User: Here are a target and an 80-residue minibinder. How does the starting design sit?

Target, a DUF4093 domain-containing protein from Oscillospiraceae: MEKLKISRAIIVEGKYDKIKLSSIVDGVIIVTNGFRIYKDPDKAALIRYYAQHGGIAILTDSDTAGFRIRGHIKGIVPKGDIVNVYVPEIFGKEKRKTEPSKEGLLGVEGVPADIIREAFEKAGIIGEKVADRELMTKLDFYELGLSGRPDSSRLRQLVCEKLSLPKKLTANALLEVVNTMLDKESLQALIEELTSENNKDKENSVD

Starting binder: MRSLEEKLAEVEKILEKEFGPDVARDIVKELYKLFKKHPNASEEEKFNIAGFFVEPLMEGSPESEIKALARKLAKVLASN

Folding the sequences together gives this model.
């Protein structure tokens, strides 16, 4: 059972939606955490970036909270490339009987995978053009020193600054966004440049 | 001394409980590639790497919960 290739970043409400979709689609999945998106400028900047570079797809429940999140995202990216993906209402016995949990995640999480695949098919976004280059992996990031090492956080900040990206991107967010910008060789060269500059600063300060 | 495969089988059981069997298998496949190539990663590195893999699936969870899971996985990976 092969994952659907979706080039758009997919916006979902919560982590359980992301976990469900991670077994179904091959692509970037961004969690809004309900209303916390209103207070997260870095996540808003990432969503704006993806809406302008390949587009986004919004997959949320058709309830009041999901409707508000869709509206807020449209406000962030009023002219961005946005596709709304709607799952059909599955008999909502679990949705009606089970109050939204602490995170309001019952809708998409509970939908059978085949119905989610069908919703993406109906939205017309499967197999849209993607870059042909090989994507960097978490192993690549570890080997480049961008994750897993004591100084990885500082190196990521330097890379973010050089690439004009939000300063506090996590390692996972940075991996996903640089895969839309650079190949591994270009990133490695950038890191070597930044590391060389940093060593000069240390030598001058030790004087 | 347990093999990397034996340790990762235990890691997979832990991850399956948290994220389901498909996600757990995907993570374990990537962890295998990483630790096979870098068998001398320190326990601190194992903790940071485990966090790197689980963090995106735990967005919105308290940082302490993410760290607790990452440490649990790192202890299995560092065990004898």
């Amino acid at each position: 059972m092969e994952k659907l290739k979706i080039s758009r970043a997919i916006i979902v409400e919560g982590k359980y939606d992301k976990i469900k979709l991670s077994s179904i689609v091959d692509g970037v999945i961004i969690v809004t955490n309900g209303f916390r998106i209103y207070k997260d400028p870095d996540k808003a900047a990432l969503i704006r970036y993806y809406a302008q570079h390949g587009g986004i797809a919004i997959l949320t429940d058709s309830d009041t909270a999901g409707f508000r999140i869709r509206g807020h995202i449209k406000g962030i990216v009023p002219k961005g490339d946005i596709v709304n993906v709607y799952v059909p209402e599955i008999f909502g016995k679990e949705k009606r009987k089970t109050e939204p949990s602490k995170e309001g995640l019952l809708g998409v999480e509970g939908v059978p995978a085949d119905i989610i695949r069908e919703a993406f098919e109906k939205a017309g976004i499967i197999g849209e053009k993607v870059a042909d280059r090989e994507l960097m992996t978490k192993l690549d990031f570890y080997e480049l020193g961008l994750s897993g090492r004591p100084d990885s956080s500082r190196l990521r900040q330097l890379v973010c600054e050089k690439l004009s990206l939000p300063k506090k991107l996590t390692a996972n967010a940075l991996l996903e966004v640089v895969n839309t910008m650079l190949d591994k060789e270009s990133l490695q060269a950038l890191i070597e440049e930044l590391t060389s500059e940093n060593n000069k600063d240390k030598e001058n300060s030790v004087d | 001394m347990r093999s990397l495969e034996e340790k990762l089988a235990e890691v997979e059981k832990i991850l399956e409980k948290e994220f389901g069997p498909d996600v757990a298998r995907d993570i374990v496949k990537e962890l295998y590639k990483l630790f096979k190539k870098h068998p001398n990663a320190s326990e601190e590195e194992k903790f940071n790497i485990a966090g790197f893999f689980v963090e995106p699936l735990m967005e919105g969870s308290p940082e302490s919960e993410i760290k607790a899971l990452a440490r649990k996985l790192a202890k299995v990976l560092a065990s004898n």

Expert: The binder mainly uses its second and third helices and adjoining loops. Its F52 nestles among target K138, F141, S147, A171 and N172, while its L34, H38, E45 and I49 gather around target Y142. Binder F19 and L57 meet target I19, and binder D26, K37 and E59 form salt bridges with target K3, E143 and K43, respectively. All structures and outcomes here are computed predictions, with no binding measurements behind them.

User: The first trial is I49E/S61D. What happens?

Expert: This variant is predicted to bind more tightly and becomes the parent sequence, the basis for comparison. In helix 3, E49 keeps isoleucine's contact with target Y142 and adds hydrogen bonds to target S147 and the G148 backbone. In the following loop, D61 replaces serine's hydrogen bond to target K15 with a salt bridge. Either carboxylate could account for the gain.

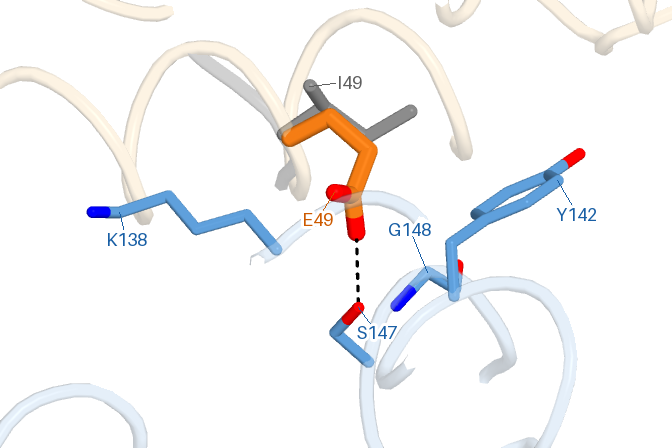
I49E, with the old side chain gray, the new one orange, and target K138, Y142, S147 and G148 blue. Only one of the repeated predictions is pictured each time, with dashes for its possible hydrogen bonds; the text goes by what most predictions agree on, which may be fewer bonds.

User: What about A41V/L57F?

Expert: The pair is predicted to stabilize the complex, and both mutations carry forward. Loop residue A41 only grazes target Y142, whereas valine rests against it. In helix 3, F57 meets target I19 as leucine does. The larger side chains may bury more nonpolar surface.

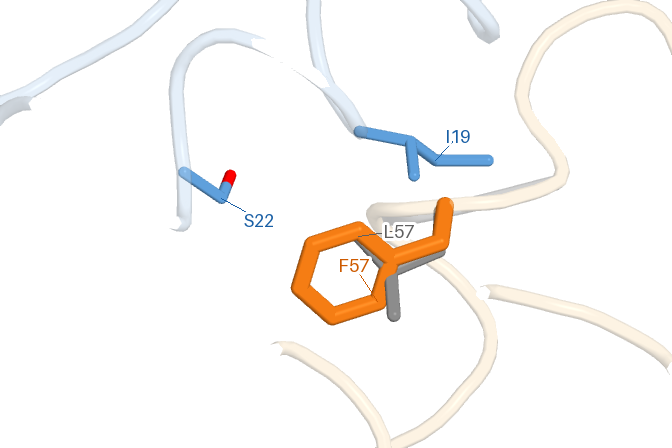
L57F beside target I19 and S22.

User: And L34F/A78N?

Expert: Tighter binding is predicted, so both join the parent sequence. In helix 2, F34 keeps leucine's partners, target L139 and Y142, and its ring may cover them better. Position 78, in helix 4, has no lasting target contact before or after. That points toward F34, though the trial does not isolate it.

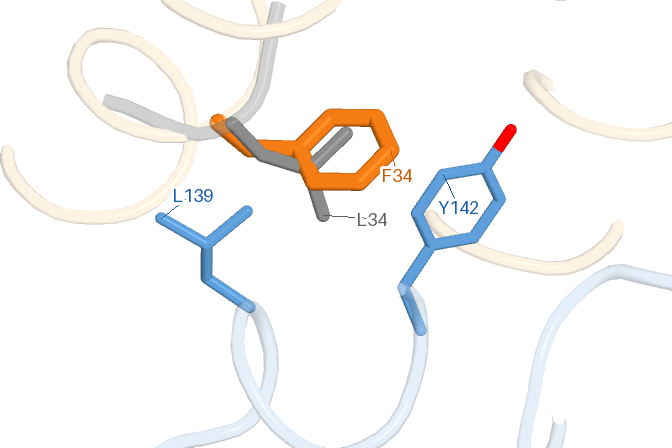
L34F beside target L139 and Y142.

User: What does F34E/E59H do?

Expert: It is predicted to destabilize the complex greatly, so the parent sequence stays. The variant cannot be placed reliably, leaving its contacts unknown. Plausibly, a charge at 34 suits target L139 and Y142 poorly, while histidine cannot replace the salt bridges from loop residue E59 to target K18 and K43.

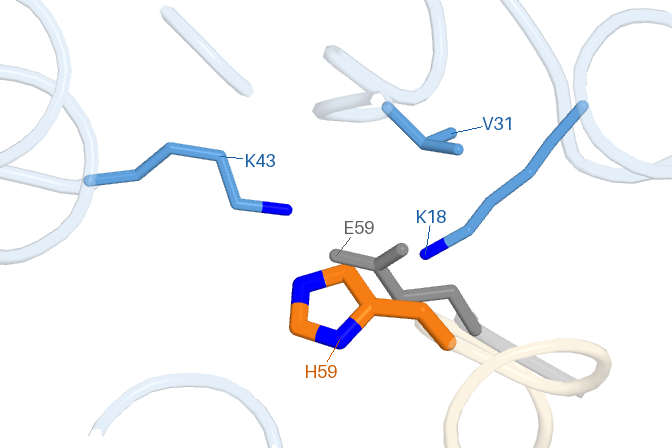
E59H overlaid on the parent's pose, with target K18, V31 and K43.

User: How does V23F/E59D fare?

Expert: Much weaker binding is predicted, and neither mutation is kept. In the parent sequence, V23 of helix 2 touches target I19. Phenylalanine might crowd that spot, and aspartate keeps the charge at 59 but has less reach. Without a dependable structure, both ideas are conjecture.

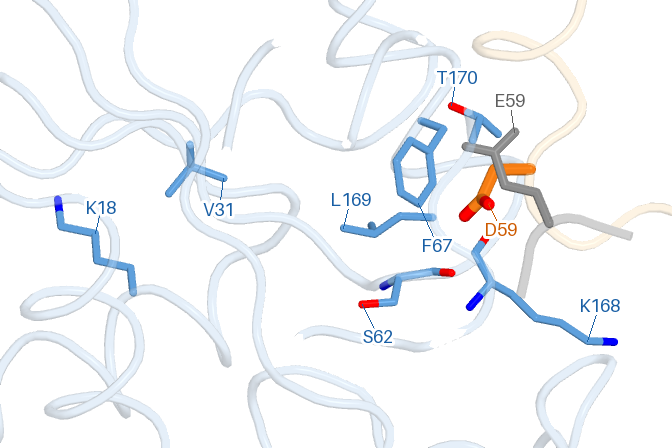
E59D with target residues including K18, V31 and T170.

User: What comes of H38K/E49I?

Expert: The variant is predicted to bind more weakly and is set aside. Loop residue K38 trades histidine's hydrogen bond to target E143 for a salt bridge and reaches target L139, but binder K37 loses its own bridge to that glutamate. I49 still touches target Y142 but gives up the hydrogen bonds to target S147 and G148. The losses seem to outweigh the gains.

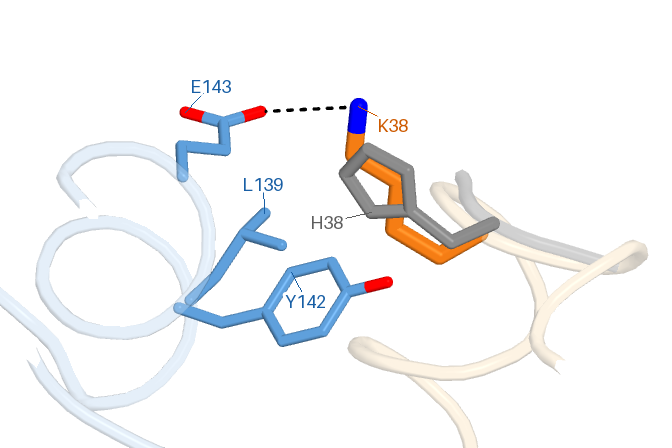
H38K beside target L139, Y142 and E143.

User: And F52M/M58I?

Expert: These mutations are predicted to destabilize the complex severely and are dropped. No trustworthy arrangement emerges. In the parent sequence, loop residue M58 only brushes target K15, while F52 is extensively engaged, so exchanging its rigid ring for flexible methionine is the likelier cause.

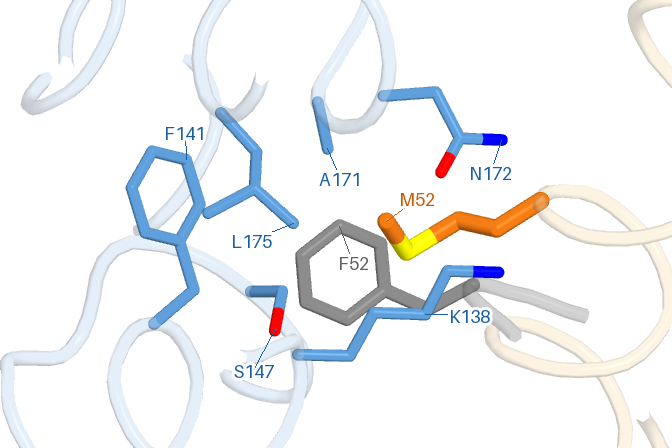
F52M among target K138, F141, S147, A171, N172 and L175.

User: What happens with E49Y/F52I?

Expert: Binding is predicted to be weaker, leaving the parent sequence unchanged. Y49 lies against target K138 and Y142 and hydrogen-bonds to the target's L139 backbone, in place of glutamate's bonds to S147 and G148. I52 keeps the backbone hydrogen bond to target N172 but loses the ring's packing against target F141, A171 and N172, suggesting that it underfills the site.

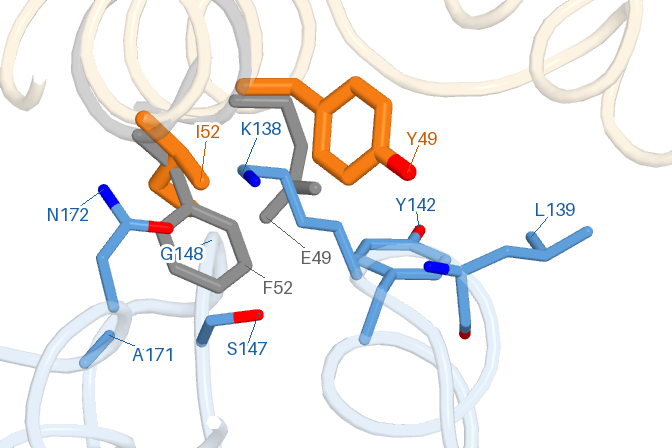
E49Y/F52I with target residues including K138, L139, Y142, S147 and N172.

User: How about F34M/E49F?

Expert: This pair is predicted to destabilize the complex and is not retained. M34 holds on to target L139 but loses Y142. F49 touches that tyrosine, yet its ring cannot make glutamate's hydrogen bonds to target S147 and G148. Either loss could matter.

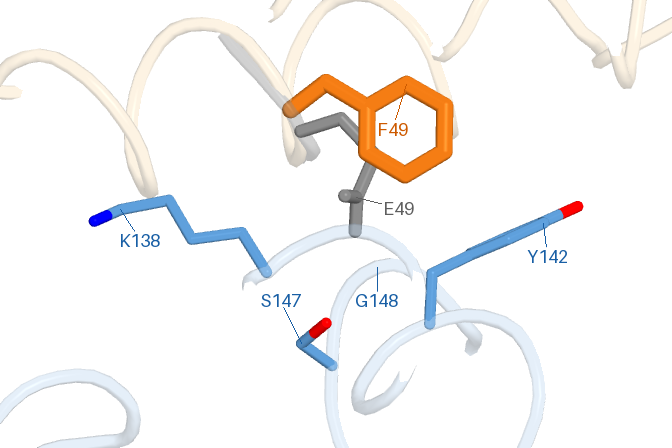
E49F near target K138, Y142, S147 and G148.

User: What is the effect of V23G/F34I?

Expert: The design is predicted to bind far more weakly, so it is discarded. Glycine removes valine's contact with target I19, while I34 still meets target L139 and Y142. Elsewhere, binder P56 loses its backbone hydrogen bond to target K18. Glycine and beta-branched isoleucine might also disturb helix 2, which carries both.

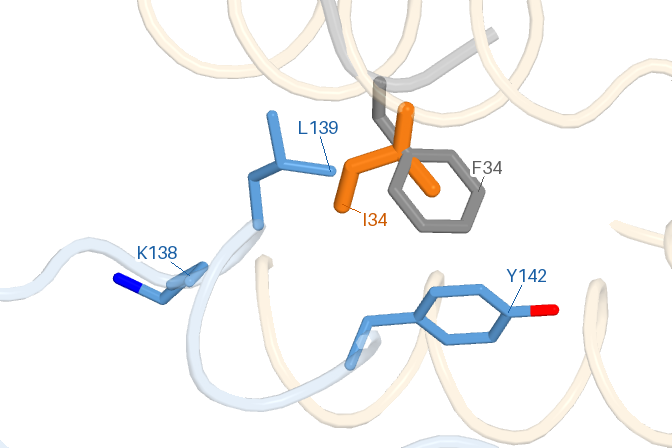
F34I beside target K138, L139 and Y142.

User: And V23E/E49L?

Expert: Strong destabilization is predicted, and the parent sequence stands. E23 still touches target I19, but binder F19 loses that partner and binder D22 loses target S23, perhaps because a charge unsettles this nonpolar patch. L49 remains against target Y142 and G148 without glutamate's hydrogen bonds.

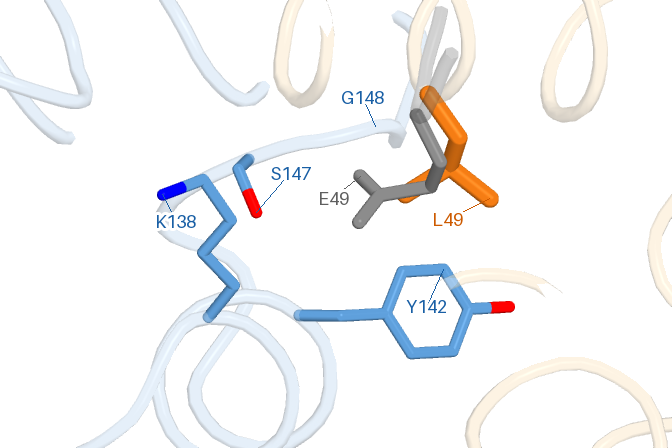
E49L near target K138, Y142, S147 and G148.

User: What does F52Q/F53R give?

Expert: It is predicted to bind much more weakly and goes no further. Its placement is too uncertain to read contacts from. Both original helix 3 rings lie against target K138, so the mutations probably sacrifice nonpolar packing while bringing a positive charge near that lysine.

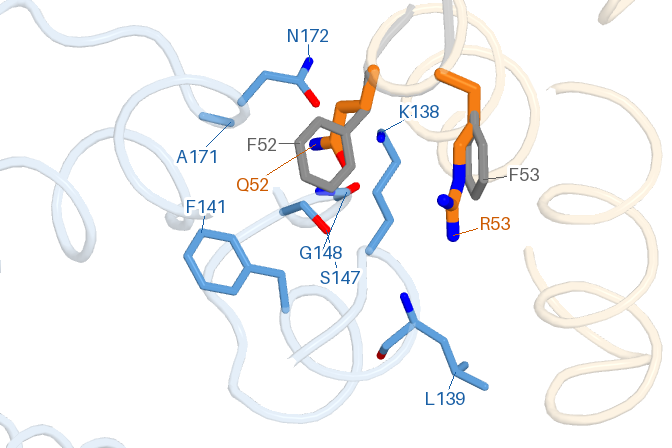
F52Q/F53R overlaid on the parent's pose, with target residues including K138, F141 and N172.

User: What about V41I/E49Q?

Expert: The pair is predicted to destabilize the complex greatly, and neither is adopted. The contacts do not explain this: I41 still meets target Y142, and Q49 preserves glutamate's packing and its hydrogen bonds to target S147 and G148. The charge at 49 or the extra bulk at 41 may matter.

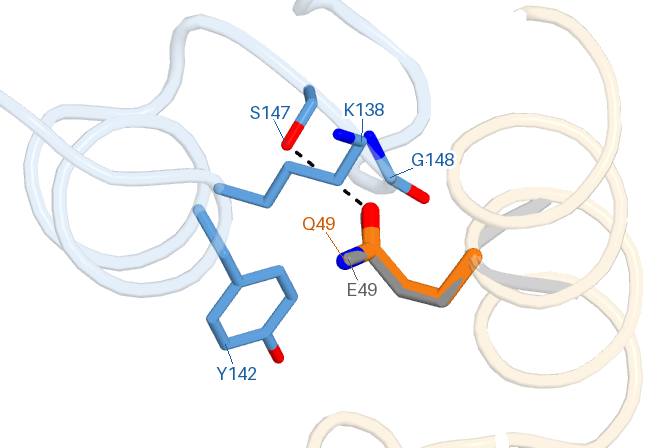
E49Q near target K138, Y142, S147 and G148.

User: And V41I/E59M?

Expert: Far weaker binding is predicted, so the parent sequence remains. Here I41 only skims target Y142. M59 keeps contact with target V31 but forfeits the salt bridges to target K18 and K43, and binder F57 loses target I19. The missing charge is a reasonable suspect, though V41I is common to this trial and the previous one.

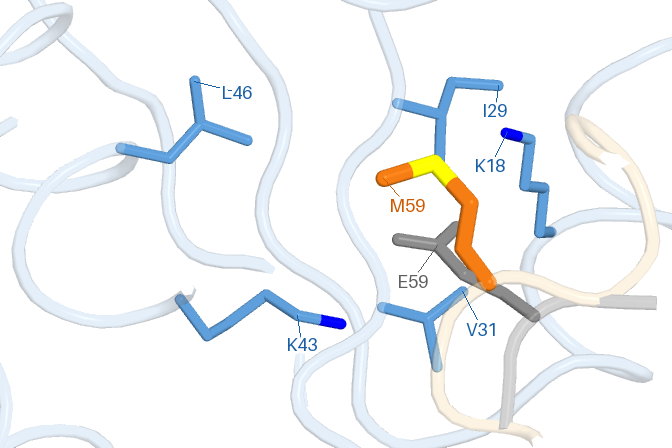
E59M with target K18, I29, V31, K43 and L46.

User: How does F52L/E55K turn out?

Expert: It is predicted to destabilize the complex sharply and is left behind, with no reliable binding geometry. In the parent sequence, E55 of helix 3 touches target T170 and hydrogen-bonds to target N172. Reversing its charge while shrinking residue 52 may loosen the hold around that asparagine.

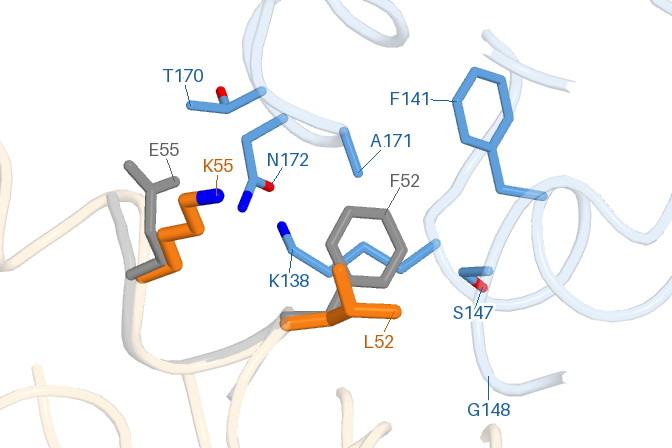
F52L/E55K overlaid on the parent's pose, with target residues including F141, T170 and N172.

User: What follows from H38N/P56Y?

Expert: This variant is predicted to bind far more weakly and is not kept. Its new contacts cannot be assigned. The shorter asparagine may miss histidine's partners, target Y142 and E143. In helix 3, P56 sits against target N172 with its backbone bonded to target K18, a geometry that bulky tyrosine could disrupt.

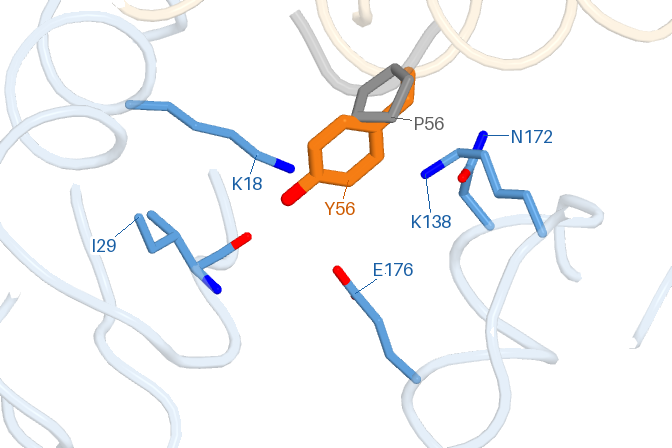
P56Y overlaid on the parent's pose, with target residues including K18, K138 and N172.

User: And F52A/D61Q?

Expert: A large destabilization is predicted, and both mutations are dropped. Where the binder would sit is unclear. Alanine removes the ring at 52, and neutral glutamine cannot reproduce aspartate's salt bridge to target K15, so both may contribute.

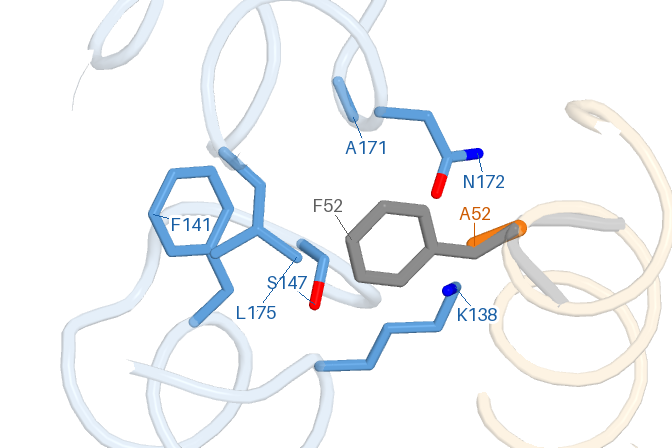
F52A overlaid on the parent's pose, with target residues including K138, F141, A171 and N172.

User: What about K37L/H38Y?

Expert: The design is predicted to bind much more weakly, and the parent sequence holds. In helix 2, L37 keeps contact with target L139 but loses lysine's salt bridge to target E143. Y38 preserves histidine's contacts and adds target L139, while binder V41 loses target Y142. The missing bridge or a shifted loop could be responsible.

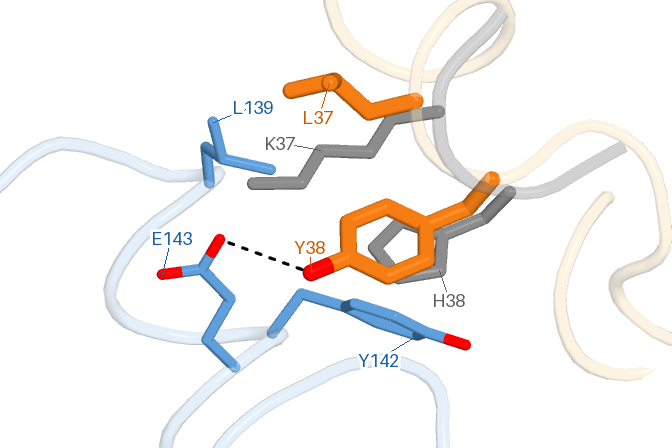
K37L/H38Y beside target L139, Y142 and E143.

User: Which design is best overall?

Expert: The one carrying L34F/A41V/I49E/L57F/S61D/A78N, which is predicted to bind far more tightly than the start and has a confidently modelled interface.

Final binder: MRSLEEKLAEVEKILEKEFGPDVARDIVKELYKFFKKHPNVSEEEKFNEAGFFVEPFMEGDPESEIKALARKLAKVLNSN

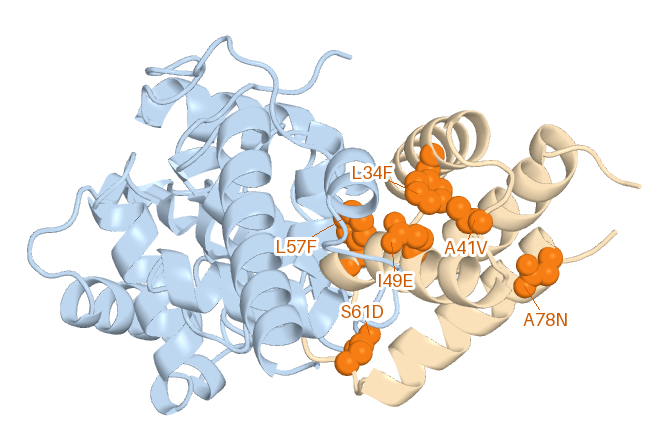
The whole final complex, with the target pale blue, the binder pale orange and side chains that differ from the start as orange spheres.

User: What does this target want from a binder?

Expert: The predictions favor nonpolar packing bordered by matched charges, although paired mutations make each position's role an inference. They favor phenylalanine at binder 52, against target K138, F141 and A171; every variant replacing it is predicted to bind more weakly. Around target Y142, they favor phenylalanine at binder 34, histidine at 38 and valine at 41, with glutamate at 49 hydrogen-bonding to target S147 and G148. Target I19 suits nonpolar partners such as binder V23 and F57.

At the edges, they favor binder K37 opposite target E143, binder E59 opposite target K18 and K43, and binder D61 opposite target K15, with binder E55 and P56 retained beside target N172. They disfavor putting charges into the nonpolar patches, removing those salt bridges, and replacing binder E49 with an uncharged residue. Even conservative mutations such as V41I, E49Q and E59D deserve caution, since each appears in a design predicted to bind far more weakly.